# Mutating a minibinder against a helix-turn-helix DNA binding protein

The binder covered a mostly helical surface of its target, a helix-turn-helix DNA binding protein, where aliphatic side chains and tryptophans lay among charged residues.

Target sequence: MNCTKCGQLPKQVRGMCRSCFLADRPWPEQYDEMHAIGRSDWEIAKTMNQDPATFARMAASYGRTLDSVMTQIVRDYRLAKGWAS

Starting binder, 74 residues: SRAIRRFFAFLVYILWIMNSAEFLEEYEYYKEMYKEMLKKASPKEREEAKRLFKRFLRIAKYMFGIDLEEELNN

This is the structural model for those sequences.
């Protein structure tokens, strides 16, 4: 009986494997959990598989303030995306 | 200048989409591009480029733990 999201691992919670269930939680729950154990915003964004622009939009939407280095990365990413288009 | 800022923004973008091994394979190419940019830069542009390069090194160390400083001190 496999996960309804990925189809590759056994069901464990609400029809999903553990990793799909954890990834299905609301953005602020995932961010705050990782932030509380000392993860940097960079590490959190990579763990959530979110590009810097999307990650920044989500953080702003939920009122979370990113560290200064991640803020600079977001700015550069947006500029480079505009240049590359 | 806008061109200098765009060059370094591009490098940060590359750091985001590449892993450290992929980036290091192409680092010499980017380093040569930086050197060519400096040869054509005005004194004001050279100072801006040096400032932005130091910022880039900090970001690279933050992301990958890579110390690229020694490649440009010579």
């Amino acid at each position: 009986m496999n996960c309804t999201k990925c189809g590759q691992l056994p069901k464990q919670v609400r029809g999903m494997c553990r990793s799909c269930f954890l990834a299905d939680r609301p953005w602020p729950e995932q961010y705050d959990e990782m932030h509380a154990i000392g993860r940097s915003d960079w590490e959190i964004a990579k763990t959530m598989n979110q590009d810097p622009a999307t990650f920044a939009r989500m953080a702003a939407s939920y009122g979370r303030t990113l560290d200064s280095v991640m803020t600079q990365i977001v700015r550069d990413y947006r500029l480079a995306k505009g240049w590359a288009s | 200048s806008r061109a200098i800022r765009r060059f370094f923004a591009f490098l940060v973008y590359i750091l985001w989409i590449m892993n450290s091994a992929e980036f290091l394979e192409e680092y010499e190419y980017y380093k040569e591009m930086y050197k060519e940019m400096l040869k054509k830069a005005s004194p004001k542009e050279r100072e801006e480029a040096k400032r932005l390069f130091k910022r880039f090194l900090r970001i690279a160390k933050y992301m990958f733990g890579i110390d690229l400083e020694e490649e440009l001190n010579n």

Binder helices 1 and 3 lay against a patch running from the target's Trp42, past Ile73 and Asp76, to Trp83. All structures and outcomes here were computed, with no binding experiment behind them. Each mutant was compared with the parent sequence, meaning the best design up to that point.

## Leucine in place of Ala9

The binder's Ala9, on helix 1, sat against target Asp76 and Leu79. With leucine, predicted affinity was lower, and the binder could not be placed reliably. The larger side chain probably lacked room.

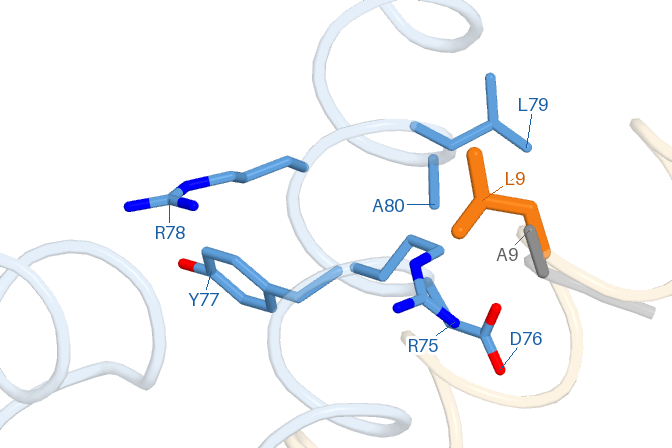
Leucine (orange) in place of Ala9 (gray), with target residues including Asp76, Leu79 and Ala80 in blue. In every panel, a dashed line is a polar contact in that particular model; only those that persist from model to model count as bonds in the text.

## Phenylalanine in place of Tyr62

On binder helix 3, Tyr62 touched target Ser40, Trp42, Val69 and Ile73, and hydrogen-bonded to Asp67 and the Trp42 backbone. The modelled interface deteriorated with phenylalanine, leaving no dependable pose. Phenylalanine lacks the hydroxyl, which suggested that a purely nonpolar group suited this spot poorly.

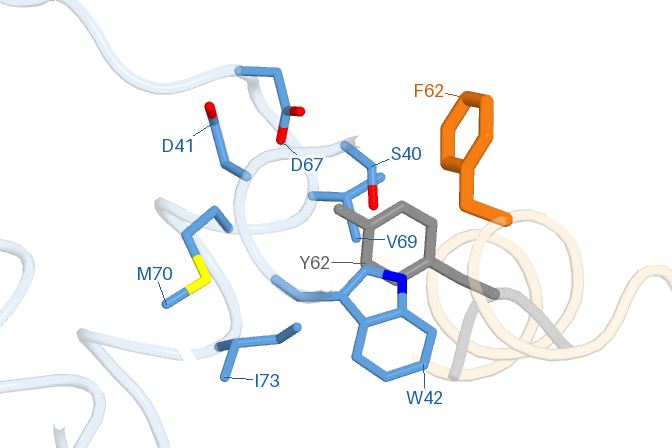
Phenylalanine in place of Tyr62, near target Trp42, Asp67 and Val69.

## Valine in place of Ile59, arginine in place of Tyr62

Binder Ile59 rested on target Ile73, beside the site held by the tyrosine. Changing both lowered predicted affinity and left the pose uncertain. Losing the tyrosine's hydrogen bonds or adding positive charge may have hurt, but this mutant did not separate the mutations.

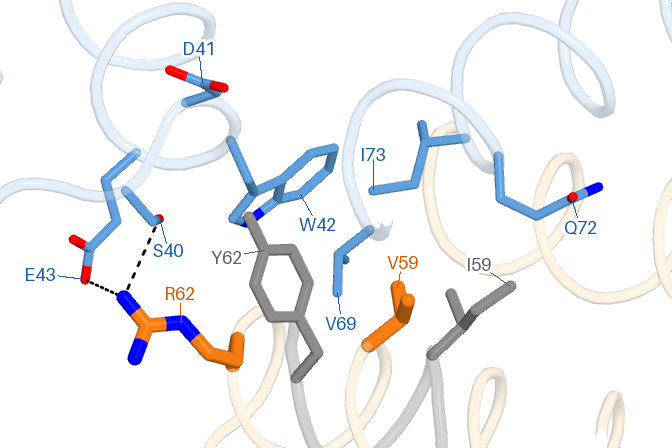
Valine in place of Ile59 and arginine in place of Tyr62, with target Trp42, Val69 and Ile73.

## Glutamine in place of Arg6

Arg6 of binder helix 1 leaned on target Trp83. Glutamine left predicted affinity about level and was not kept. The positive charge seemed dispensable, although the mutant gave no trustworthy pose to inspect.

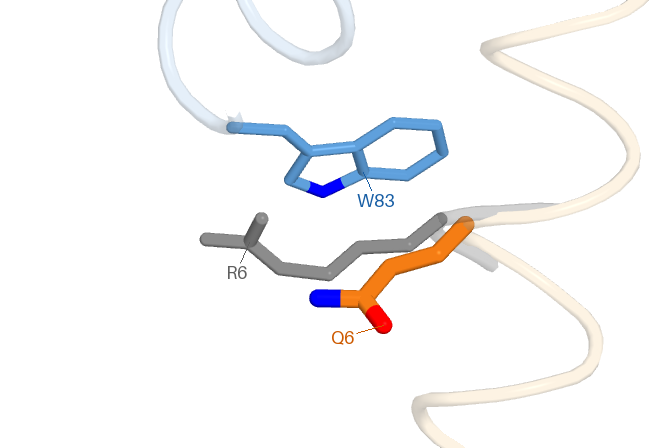
Glutamine in place of Arg6, beside target Trp83.

## Glutamate in place of Tyr62

This mutation put an acidic side chain where the binder's tyrosine had bridged target Trp42 and Asp67. The modelled interface improved greatly, and the mutant became the parent sequence.

Glu62 touched only target Val69. Meanwhile, binder Trp16 gained contact with target Ile73 and lost Asp51 and Tyr77. These contacts did not explain so large a gain. One possibility is that a carboxylate suited this partly polar edge of the site better than a ring or a positive charge.

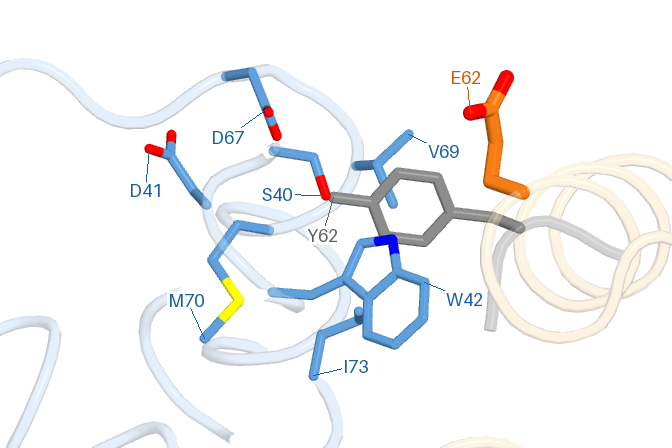
Glutamate in place of Tyr62, with target Trp42, Asp67, Val69 and Ile73.

## Methionine in place of Glu62

The binder's new glutamate, lying against target Val69, was exchanged for a flexible, uncharged side chain. Predicted affinity was far lower, with no reliable binding geometry. As with phenylalanine, hydrophobicity apparently could not substitute for a suitable polar group.

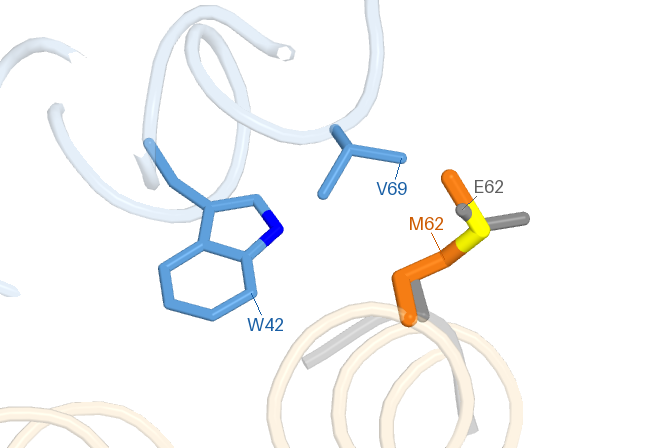
Methionine in place of Glu62, near target Trp42 and Val69.

## Tyrosine in place of Arg6, proline in place of Arg55

Binder Arg6 contacted target Trp83, while Arg55 on helix 3 hydrogen-bonded to target Gln72 and formed a salt bridge with Asp76. The modelled interface deteriorated sharply, and no clear pose emerged. Proline lacks the backbone NH that a helix relies on, making it the likelier cause, though neither mutation was tested alone.

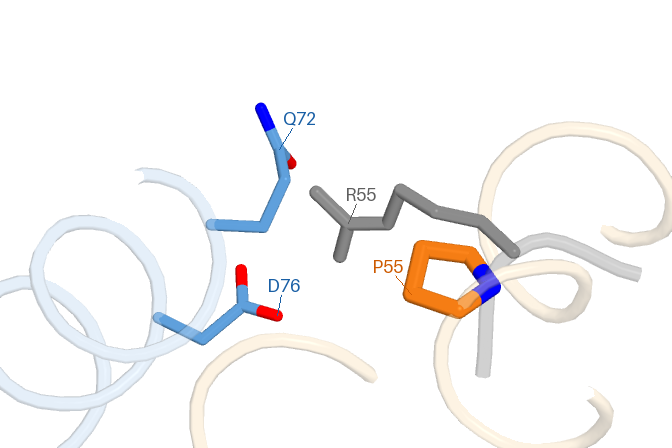
Proline in place of Arg55, with target Gln72 and Asp76.

## Valine in place of Ile59

Tried alone, this mutation trimmed a carbon from the binder residue resting on target Ile73. Predicted affinity hardly moved, so isoleucine stayed. Valine still reached Ile73, which probably explained the tolerance, although binder Trp16 lost touch with target Trp42.

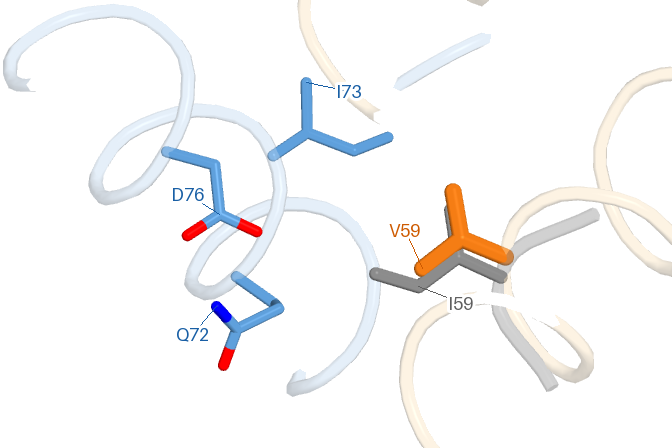
Valine in place of Ile59, near target Gln72, Ile73 and Asp76.

## Lysine in place of Arg55

Lysine offered a shorter cation where binder Arg55 engaged target Gln72 and Asp76. The modelled interface was about as good as before, and the parent sequence stood. Lys55 only grazed Gln72, which binder Ile59 now contacted. The salt bridge and hydrogen bond were gone, suggesting that neither was essential.

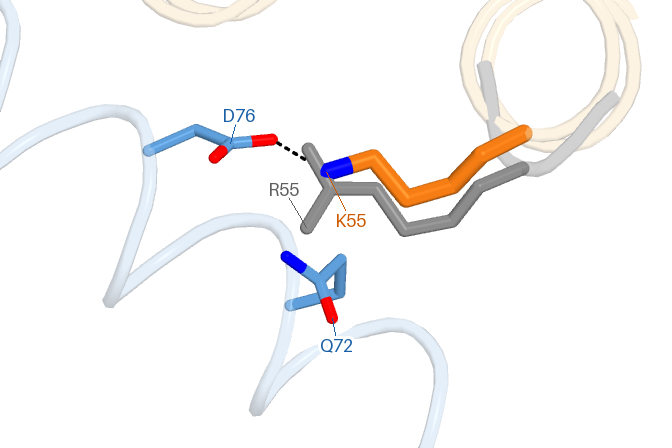
Lysine in place of Arg55, beside target Gln72 and Asp76.

## Glutamates in place of Ala9 and Met63

In the parent sequence, Ala9 touched target Asp76, and Met63 on helix 3 lay on target Trp42 and Ile73. Predicted affinity fell steeply, and the binder's position became uncertain. One carboxylate would have faced an aspartate and the other a hydrophobic surface, so either could have been responsible.

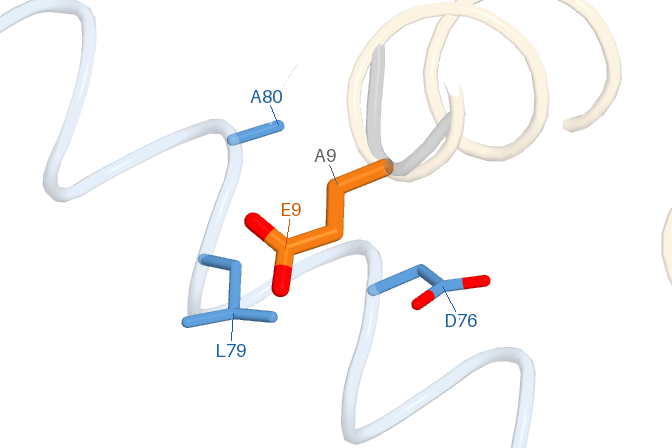
Glutamate in place of Ala9, with target Asp76, Leu79 and Ala80.

## Isoleucine in place of Arg5, leucine in place of Arg6

On binder helix 1, Arg5 had no lasting target contact, and Arg6 met target Trp83. Together the mutations improved the modelled interface, and both were carried forward.

Ile5 brushed target Leu79, while Leu6 lay against Trp83. Aliphatic side chains plausibly matched this nonpolar end of the site better than arginines, whose charges are costly to remove from water. Each mutation's share remained unknown.

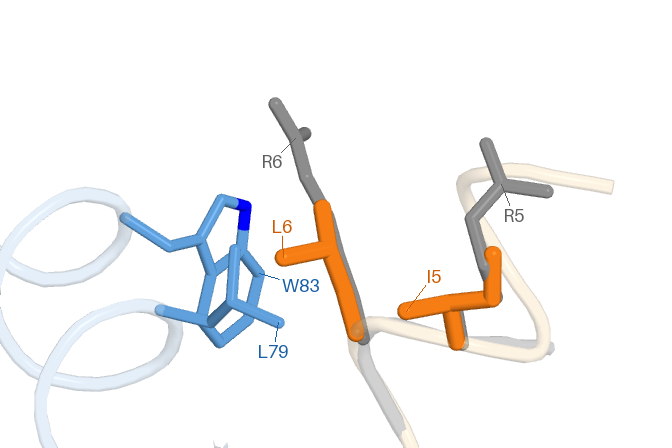
Isoleucine in place of Arg5 and leucine in place of Arg6, with target Leu79 and Trp83.

## Aspartate in place of Ile17, tryptophan in place of Arg58

Neither Ile17 on binder helix 1 nor Arg58 on helix 3 had consistently reached the target. Predicted affinity was higher for this mutant, which became the parent sequence.

Trp58 spread over target Ser68, Val69 and Gln72, and Asp17 made glancing contact with target Lys46. The broad indole ring may have added packing, and the aspartate some charge attraction, but the gain could be assigned only to the pair.

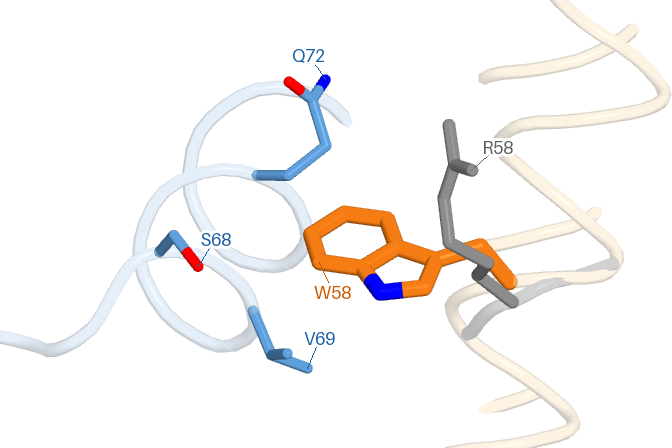
Tryptophan in place of Arg58, with target Ser68, Val69 and Gln72.

## Glutamine in place of Asn74

The binder's C-terminal Asn74 sat in a loop without steady target contact. The modelled interface was essentially unchanged, and the mutation was dropped. Glutamine found no partner either, presumably being too far away.

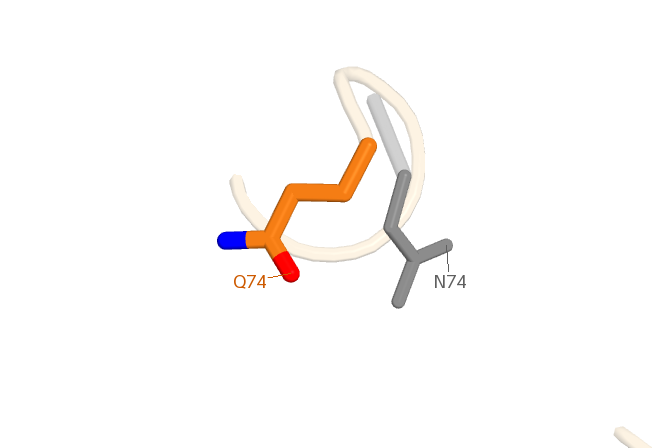
Glutamine in place of Asn74, with no target residue close enough to show.

## Lysine in place of Ser20, alanine in place of Glu26

Both residues belonged to binder helix 2, and neither engaged the target. Predicted affinity stayed much the same, so the parent sequence was retained. Binder Leu6 picked up target Leu79, but the new residues remained off the interface, which likely explained their lack of effect.

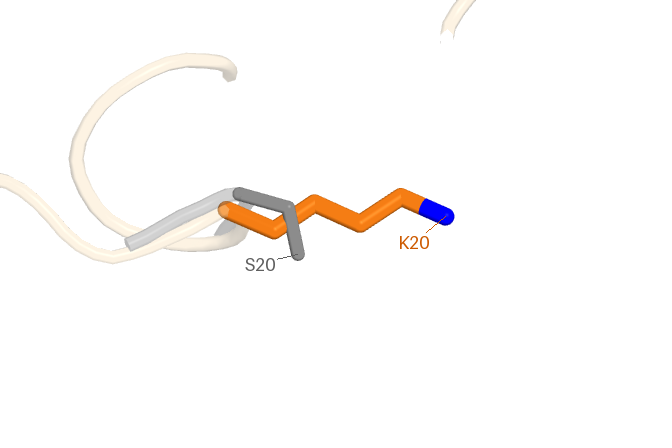
Lysine in place of Ser20, with no target residue nearby.

## Arginine in place of Ala9

This mutation put a long cation where the binder's alanine met target Asp76 and Leu79. The result was a large deterioration of the modelled interface.

Arg9 merely skimmed target Asp76, Leu79 and Ala80. Binder Val12 lost target Ile73, and binder Arg55 lost its hydrogen bond to Gln72. Taken with the leucine and glutamate mutants, this suggested that small size mattered more here than complementary charge.

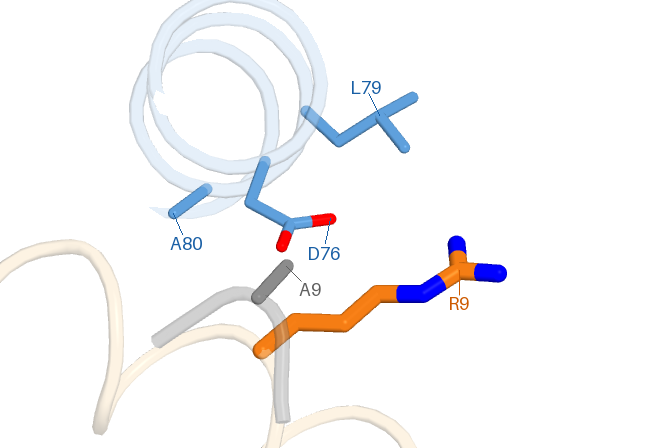
Arginine in place of Ala9, near target Asp76, Leu79 and Ala80.

## Phenylalanine in place of Trp16, serine in place of Arg55

Binder Trp16 nestled among target Trp42, Ala45, Lys46, Pro52, Met70 and Ile73, with a backbone hydrogen bond to Lys46. Binder Arg55 held target Gln72 and Asp76. Predicted affinity was much lower, and no convincing pose remained. Phenylalanine may have underfilled the pocket, though serine could also have cost contacts or weakened helix 3.

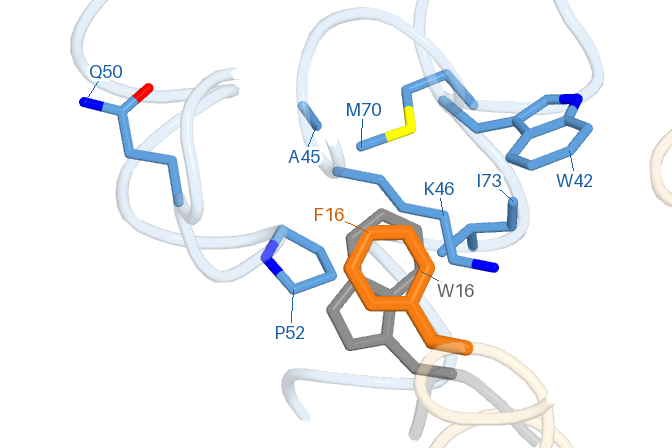
Phenylalanine in place of Trp16, among target Trp42, Lys46, Pro52, Met70 and Ile73.

## The resulting design

The best design carried isoleucine in place of Arg5, leucine in place of Arg6, aspartate in place of Ile17, tryptophan in place of Arg58 and glutamate in place of Tyr62. Its predicted affinity was far higher than the starting binder's, and its interface was modelled with confidence.

Final sequence: SRAIILFFAFLVYILWDMNSAEFLEEYEYYKEMYKEMLKKASPKEREEAKRLFKRFLWIAKEMFGIDLEEELNN

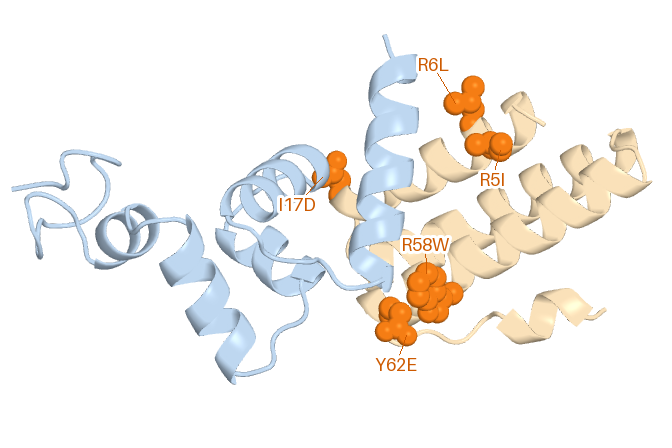
The final complex, with the target pale blue, the binder pale orange and side chains that differ from the start as orange spheres.

## What this target wants from a binder

The predictions favored a largely hydrophobic face on binder helix 1: tryptophan at 16 in the pocket by target Trp42 and Met70, a small alanine at 9, and aliphatic residues at 5 and 6 near target Leu79 and Trp83. Binder Phe10, Val12 and Tyr13 also lined the interface but were never varied.

On helix 3, they favored glutamate at 62 most clearly, along with tryptophan at 58 when paired with aspartate at 17 on helix 1. Isoleucine or valine served at 59 and arginine or lysine at 55, while Met63 covered target Trp42.

They disfavored bulk at binder position 9 and nonpolar residues at 62. Proline or serine at 55, phenylalanine at 16 and glutamate at 63 also looked worth avoiding, although each was seen only alongside another mutation.